# Tuning a minibinder against a Cytophagia shikimate kinase

The surface this binder covered on shikimate kinase from Cytophagia consisted of two helical patches and the loops near them. Both patches mixed hydrophobic side chains with charged ones. The binder was a helical miniprotein of 68 residues. All structures and effects here are model predictions, untested by experiment.

Target sequence: MKNIYLIGMPSSGKSTLGKRLARELMYFFVDTDRMIIREEGRTIPEIFSQSGEVYFREAEARVLRSIRPGGSQVIATGGGMPCFHDNMAYIKATGVSIFLDVSPEAILARMQVHAQEYPADATDRPLYNPYDDELLGTLRQKYDDRIDIYRQADITITGDATVQAVLDRLGDWL

Starting binder: MKSFFEKILEKFKGSKYFLKFMKKAYSFIMNGNGLSFNEQIDSLYKDFGSLLNKKEIRQFMKEFLLRL

Modelled complex:
């Protein structure tokens, strides 16, 4: 059965949706960052600190190409993986690609779960932190830098799609 | 031309203390941890202020986020 690749920004729900999708299809779930960690015997921050970003991108490319085509897997990719070493072309050639298109604003909201836990006397702690606008600008830059690659996916899912909606779109590709 | 992020990585390459910074920064970016961005910066500064000031930590976190 064709592999299914989930691509998109960090915090776009690739792991959460991917695990549920794999369960419904009776597929294996795989996370490429975990594959890198296993191959390297090092965590992601160790790889960056000790060997740098160029090495990390090379490790991503090696791990991606070690995945057997037709392995009946749902693969959550690191956010940058499609963007380097012709990885997106490889993904499209070897499986069905799904872009989880979550806006930078929605990504920021997902990263800021602490705000909804704010006590009733929230006058001492504003709901809108001025540095959140700065972080939003960073996320918009990242999204803009990567969107042309992400949109090459076979399927684009916007917002908070259900697992069933994803399964319906996949029926044409499996 | 090397980015601020790359300059910091080269400056501290092999430092165990900086590796602890990298692990904590990564955890904040990837896990959400229930902290606002400013709270993450403050937490990192409390433990690692001898390596980087708050402005440097903020810039590093943004650039790390861009790369992940």
């Amino acid at each position: 059965m064709k592999n299914i690749y989930l691509i998109g920004m960090p915090s776009s729900g690739k792991s959460t949706l991917g695990k549920r999708l794999a369960r419904e299809l009776m597929y294996f779930f795989v996370d490429t960052d975990r594959m890198i960690i296993r191959e390297e015997g090092r965590t992601i921050p160790e790889i960056f600190s000790q060997s740098g970003e160029v090495y990390f991108r090379e490790a991503e490319a090696r791990v991606l190409r070690s995945i057997r085509p037709g392995g009946s897997q749902v693969i959550a990719t690191g956010g940058g993986m499609p963007c380097f070493h012709d990885n997106m072309a490889y993904i499209k050639a070897t499986g069905v690609s799904i872009f989880l298109d979550v806006s930078p604003e929605a990504i920021l909201a997902r990263m800021q779960v602490h705000a909804q836990e704010y006590p009733a006397d929230a006058t001492d702690r504003p709901l809108y932190n001025p540095y959140d606008d700065e972080l939003l600008g960073t996320l918009r830059q990242k999204y803009d830098d990567r969107i042309d690659i992400y949109r090459q996916a076979d399927i684009t899912i916007t917002g908070d799609a259900t697992v069933q909606a994803v399964l319906d779109r996949l029926g044409d590709w499996l | 031309m090397k980015s601020f992020f790359e300059k910091i990585l080269e400056k501290f390459k092999g430092s165990k203390y900086f590796l602890k910074f990298m692990k904590k920064a990564y955890s904040f970016i990837m896990n959400g941890n229930g902290l606002s961005f400013n709270e993450q910066i403050d937490s990192l500064y409390k433990d690692f202020g001898s390596l980087l000031n708050k402005k440097e930590i903020r810039q590093f976190m943004k650039e790390f986020l861009l790369r992940l």

Each round was built on the best design so far and compared with it. Mutated residues always belong to the binder, and their contact partners to the target.

## 1. N31F and S36T

Asn31 in helix 2 had no steady partner, and loop residue Ser36 only grazed target His114 and Asn129. Predicted binding improved, and both mutations were carried forward.

Phe31 brushed target Met111, while Thr36 lay lightly against Arg125, Asn129 and Asp132. Binder Phe37 and Arg67 gained backbone hydrogen bonds to target Asp132 and Arg146, respectively. With direct contacts so faint, the pair may have helped by settling other parts of the interface.

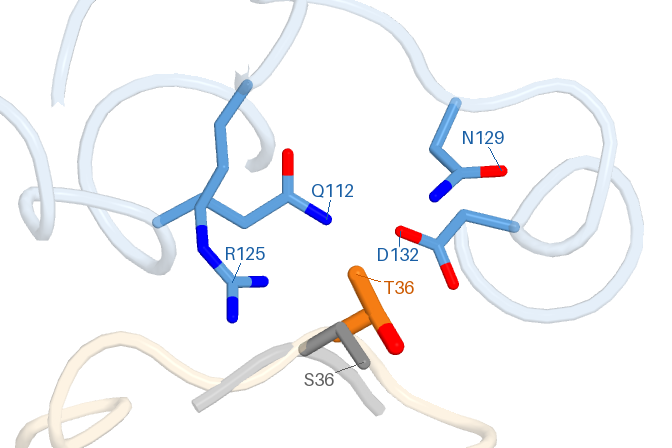
S36T near target Arg125, Asn129 and Asp132, with the old side chain gray, the new one orange and target residues blue. In every panel, a dashed line is a polar contact in that particular model; the text follows the consensus of the predictions, so the two can differ.

## 2. M22V and E39Q

Met22 in helix 2 rested on target Ser49, and Glu39 in helix 3 formed a salt bridge with Arg125. Computed binding went down sharply.

Val22 touched target Pro45 and Ser49, but Gln39 held no steady contact. The lost charge pair and valine's poor fit to helices were both plausible causes.

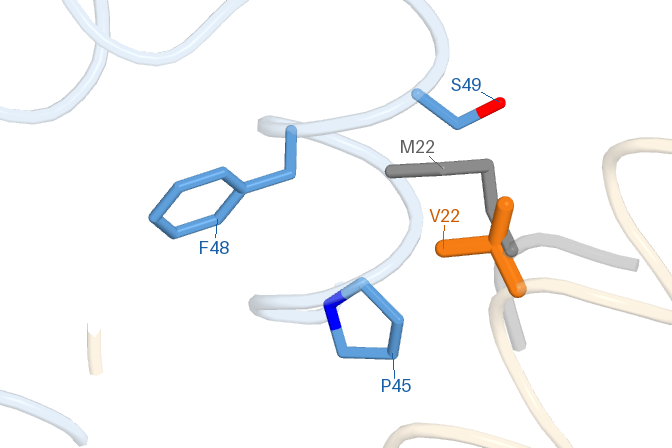
M22V beside target Pro45, Phe48 and Ser49.

## 3. Y26I and F37V

Tyr26 in helix 2 covered target Ile44 and Pro45. Phe37 in helix 3 lay against Leu135, with its backbone bond to Asp132. The pair was predicted to be strongly deleterious.

The variant could not be placed reliably on the target, so its contacts were unknown. Trading both rings for smaller, branched side chains probably loosened both patches at once.

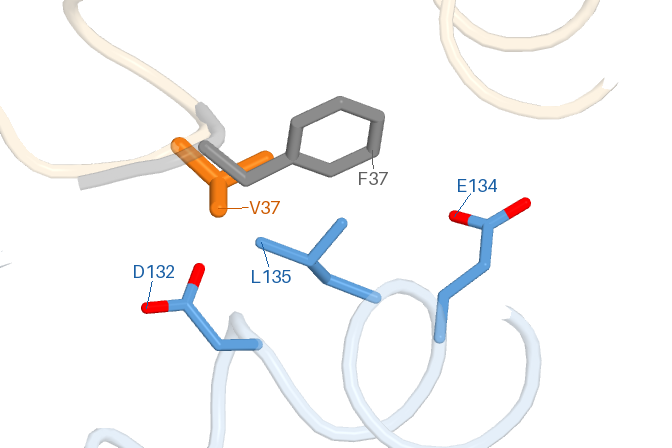
F37V laid onto the earlier design's pose, near target Asp132, Glu134 and Leu135.

## 4. F37Y, K62Y and L66S

Phe37, on target Leu135, changed along with two residues of helix 4. Lys62 had a salt bridge to target Glu134, and Leu66 nestled against Thr138, Gln141 and Lys142. The modelled interaction became much weaker.

Tyr37 hardly reached the target. Tyr62 spread over Glu134, Leu135 and Thr138, but the salt bridges from binder positions 58 and 62 were both gone. Ser66 gave up Thr138 and Gln141. Charge pairing and hydrophobic coverage likely both suffered.

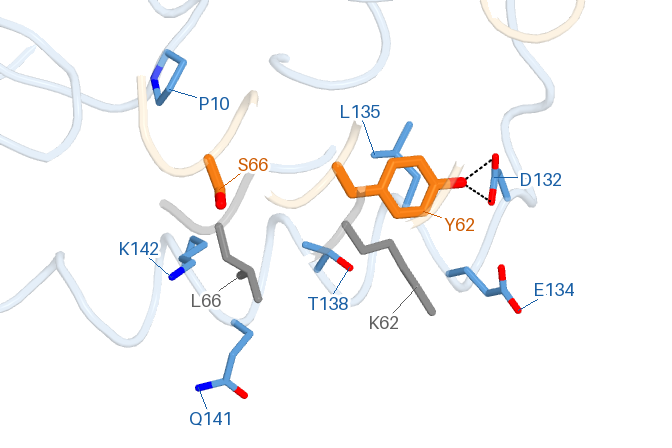
L66S and K62Y with target Glu134, Leu135, Thr138, Gln141 and Lys142.

## 5. T36K and K62N

Thr36 skimmed target Arg125, Asn129 and Asp132, while Lys62 paired with Glu134. Predicted binding was reduced.

The binder shifted, putting Lys36 against target Tyr118 and Asn62 against Leu135 and Thr138. Position 62 lost its salt bridge, as did binder Glu39. The new packing apparently could not repay those losses.

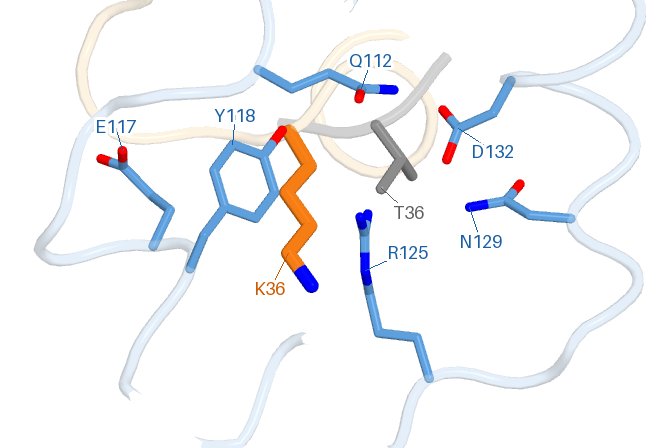
T36K among target Tyr118, Arg125, Asn129 and Asp132.

## 6. L9F and F64I

Leu9 in helix 1 and Phe64 in helix 4 both leaned on target Phe48. This variant was far inferior by the score.

No dependable binding arrangement emerged. Enlarging one side chain while shrinking the other may have distorted the hydrophobic cradle around that target ring.

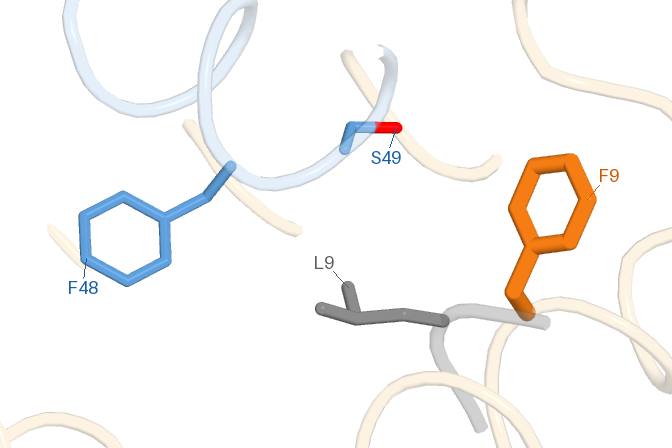
L9F laid onto the earlier design's pose, beside target Phe48 and Ser49.

## 7. G34S and L68F

Loop residue Gly34 grazed target His114 and Arg125. Terminal Leu68 touched target Phe48 and had a backbone hydrogen bond to Arg146. Computed binding dropped steeply.

Ser34 brushed target Val113. Phe68 reached target Ile44 and Phe48, and bonded to the Gly79 backbone in place of Arg146. Binder Lys23 lost its salt bridge to target Glu46. The bulkier terminus or the less flexible loop may have disturbed the fit.

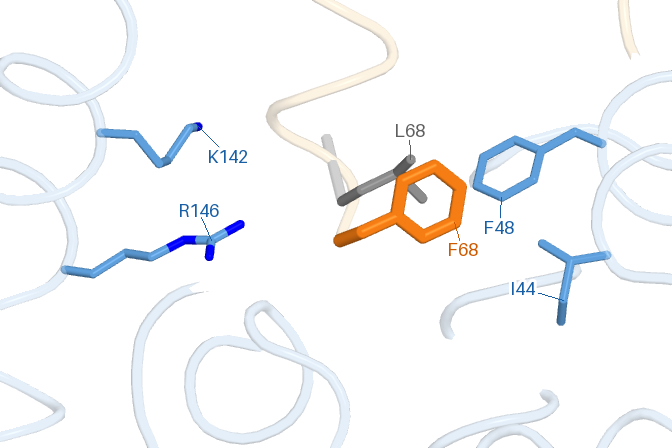
L68F with target Ile44, Phe48, Lys142 and Arg146.

## 8. M30T and R67Q

Met30 in helix 2 just reached target Ser11, and Arg67 in helix 4 made a salt bridge with target Glu53. Predicted binding was greatly reduced.

Thr30 had no steady partner. Gln67 still touched Glu53 and hydrogen-bonded to target Arg57, but carried no charge. The missing salt bridge was a likely cost, though threonine could also have strained its helix.

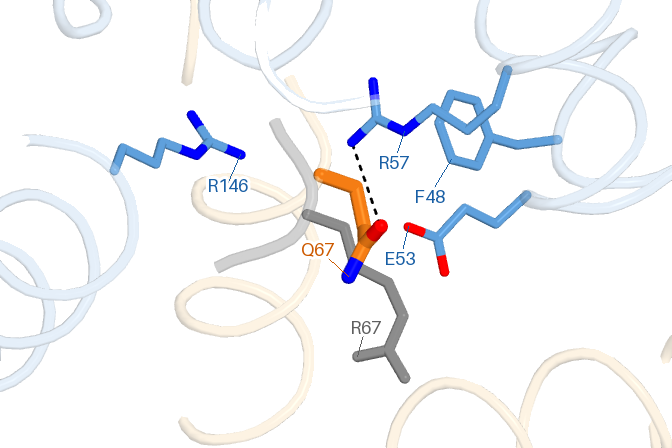
R67Q with target Phe48, Glu53, Arg57 and Arg146.

## 9. F64Y and L68Q

Phe64 and Leu68 both sat against target Phe48. The mutations were predicted to be deleterious.

Tyr64 kept that contact, whereas Gln68 left it and bonded to the backbone of target Gly80. Adding polar groups around a hydrophobic ring probably suited it poorly.

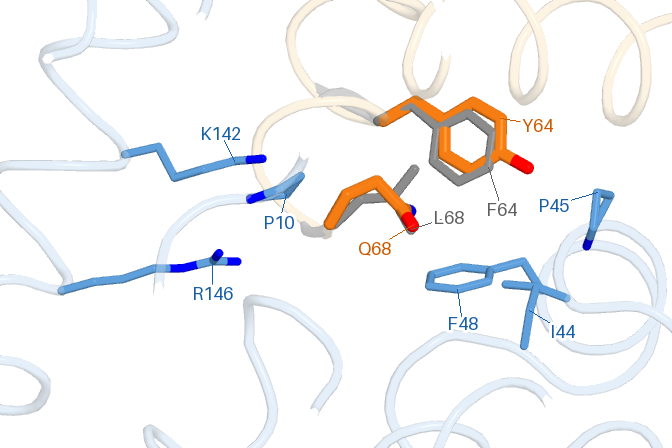
L68Q and F64Y near target Ile44, Pro45, Phe48 and Arg146.

## 10. Y17K and M22L

In helix 2, Tyr17 had no lasting target contact and Met22 touched target Ser49. The modelled interaction weakened greatly.

Lys17 likewise found no partner, and Leu22 stayed on Ser49. Binder Arg67 lost its backbone bond to target Arg146, but the contacts did little to explain so large a drop.

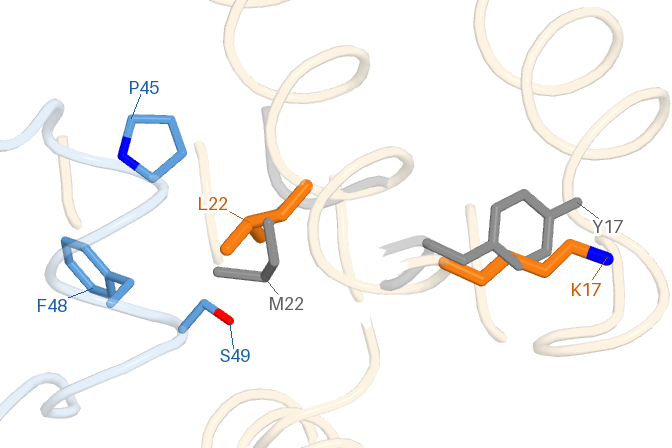
M22L and Y17K, shown with target Pro45, Phe48 and Ser49.

## 11. K23Y and F64W

Lys23 in helix 2 lay across target Pro45 and formed a salt bridge with Glu46, while Phe64 met target Phe48. Computed binding went up, making this the best design so far.

Tyr23 covered target Thr43, Pro45 and Glu46, hydrogen-bonding to the threonine and glutamate. Trp64 reached Pro45 as well as Phe48. Broader ring surfaces plausibly covered this patch better, though neither mutation was tested alone.

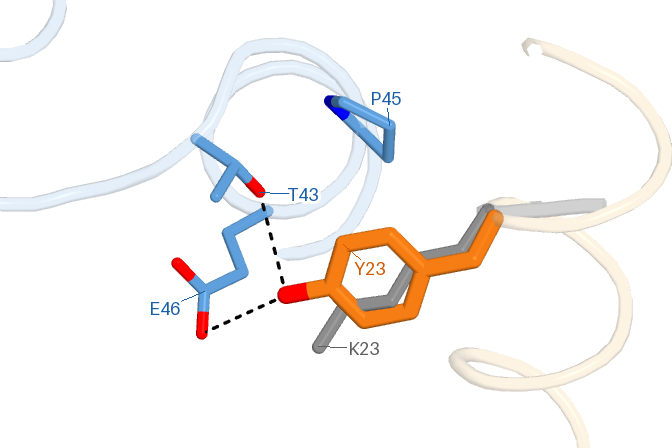
K23Y beside target Thr43, Pro45 and Glu46.

## 12. L19Y and Y26K

Leu19 in helix 2 touched target Glu46, and Tyr26 covered target Ile44 and Pro45. By the score, the result was far inferior.

Tyr19 remained on Glu46, but Lys26 held no steady contact, and binder Tyr23 lost its hydrogen bonds. As in round 3, removing the ring at position 26 was a likely cause.

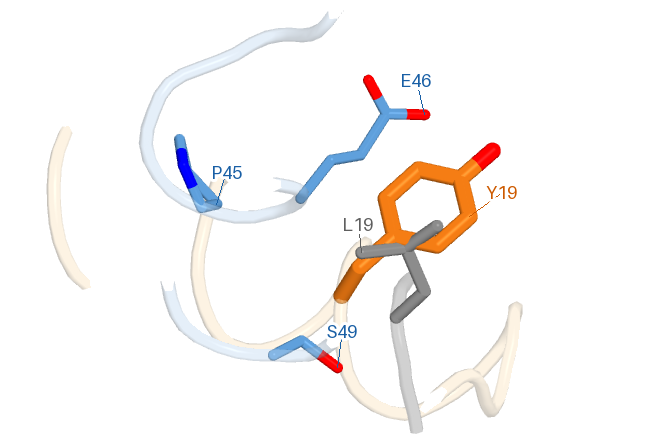
L19Y near target Pro45, Glu46 and Ser49.

## 13. M22L and R58K

Met22 now touched target Phe48 and Ser49, and Arg58 in helix 4 paired with Glu134. Computed binding went down.

Lys58 preserved the salt bridge, but Leu22 and binder Leu9 both lost contact with Phe48. Together with rounds 2 and 10, this suggested that flexible, unbranched methionine fitted best, although it never changed alone.

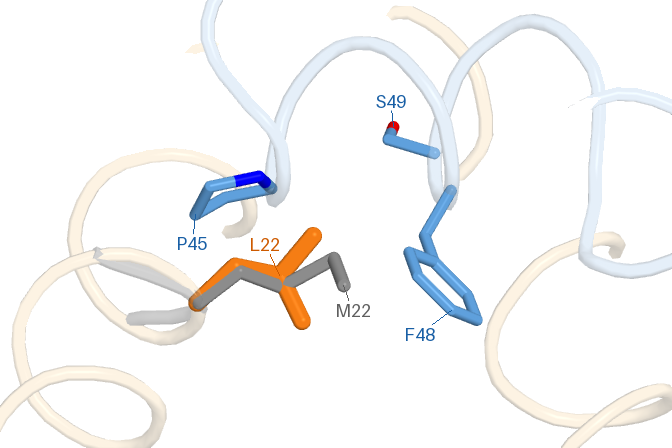
M22L beside target Pro45, Phe48 and Ser49.

## 14. L19I, K62M and L66K

Leu19 touched target Glu46, Lys62 paired with Glu134, and Leu66 lay against Thr138, Gln141 and Lys142. The combination was predicted to be highly deleterious.

Ile19 moved to target Gln50, Met62 traded the salt bridge for wider packing, and Lys66 slipped off Gln141 and Lys142. A positive charge near target Lys142 and Arg146 was probably unfavorable too.

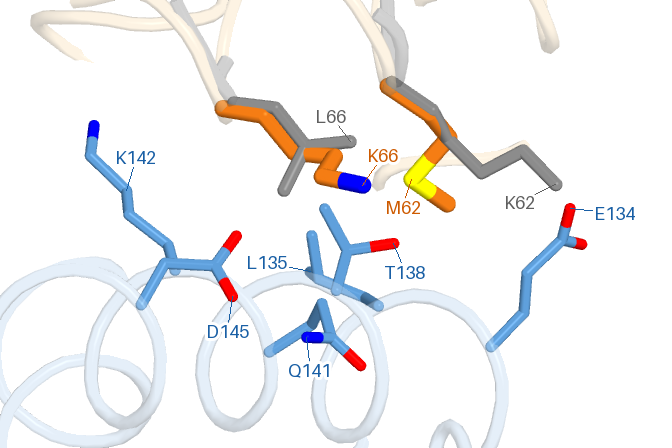
L66K and K62M with target Glu134, Leu135, Thr138, Gln141 and Lys142.

## 15. F37S and K62L

Phe37 rested on target Glu134 and Leu135, and Lys62 paired with that same glutamate. The modelled interaction got weaker.

The binder shifted, with Ser37 touching target Tyr131 and hydrogen-bonding to Asp132. Leu62 packed broadly, but the binder's tail lost its backbone bonds to target Arg146. Extra packing at position 62 seemed unable to replace the lost ring and charge.

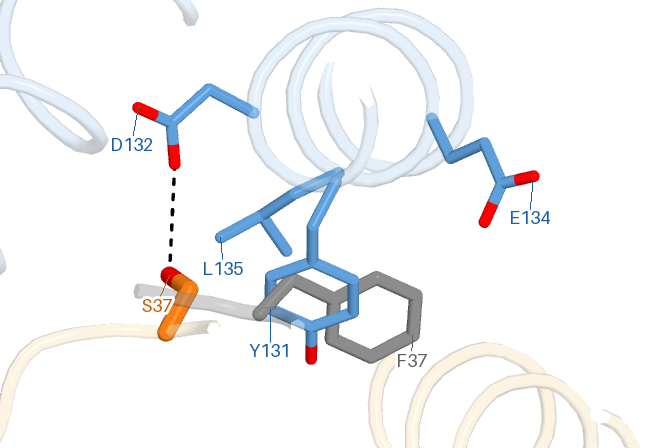
F37S with target Tyr131, Asp132, Glu134 and Leu135.

## 16. Y23K, I29A and L65I

Tyr23 hydrogen-bonded to target Thr43 and Glu46, Ile29 in helix 2 grazed Met111, and Leu65 in helix 4 touched Thr138 and Leu139. Predicted binding improved, and all three mutations were kept.

Lys23 restored the Glu46 salt bridge, Ala29 still grazed Met111, and Ile65 kept Thr138 but left Leu139. Binder Met30 gained packing against target Pro10, and binder Gly34 bonded to the Met111 backbone. The smaller alanine may have let this region settle closer, but its contribution was not isolated.

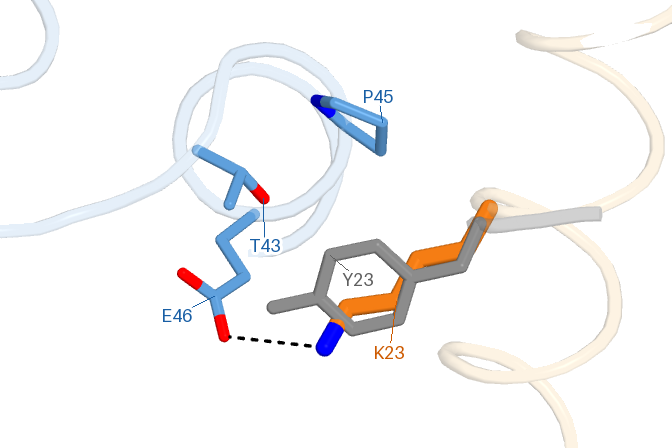
Y23K beside target Thr43, Pro45 and Glu46.

## What the predictions favor

The round 16 design ranked highest and was far superior to the start by the score. It carried I29A, N31F, S36T, F64W and L65I.

Final binder: MKSFFEKILEKFKGSKYFLKFMKKAYSFAMFGNGLTFNEQIDSLYKDFGSLLNKKEIRQFMKEWILRL

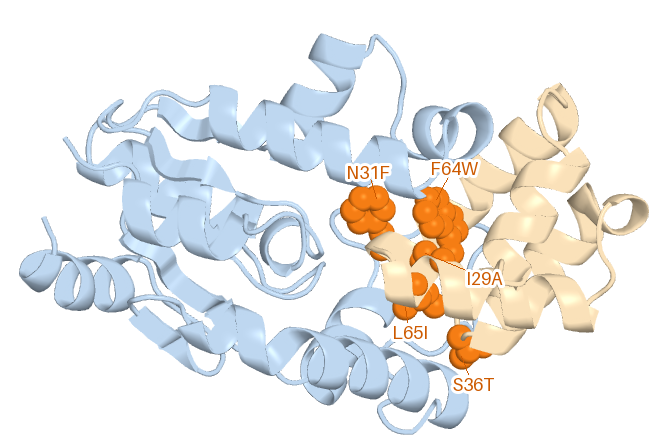
The final complex, with the target pale blue, the binder pale orange and side chains that differ from the start as orange spheres.

Because mutations always came in groups, the preferences at single positions are inferences. Around target Ile44, Pro45 and Phe48, the predictions favored hydrophobic coverage by binder Met22, Tyr26 and Trp64, with Phe5 alongside. Next to these, binder Lys23 and Arg67 paired with target Glu46 and Glu53, although tyrosine also served at position 23.

On the other patch, they favored binder Phe37 against target Leu135, and positive Arg58 and Lys62 facing target Glu134. Aliphatic side chains at binder positions 65 and 66 suited the surface around target Thr138, while the tail's backbone bonded to target Lys142 and Arg146.

The predictions argued against removing the binder's rings at 26 and 37, branching at 22, neutralizing 62 or 67, and placing polar side chains at 66 or 68. Variants that gained packing at position 62 while giving up its charge always ranked lower.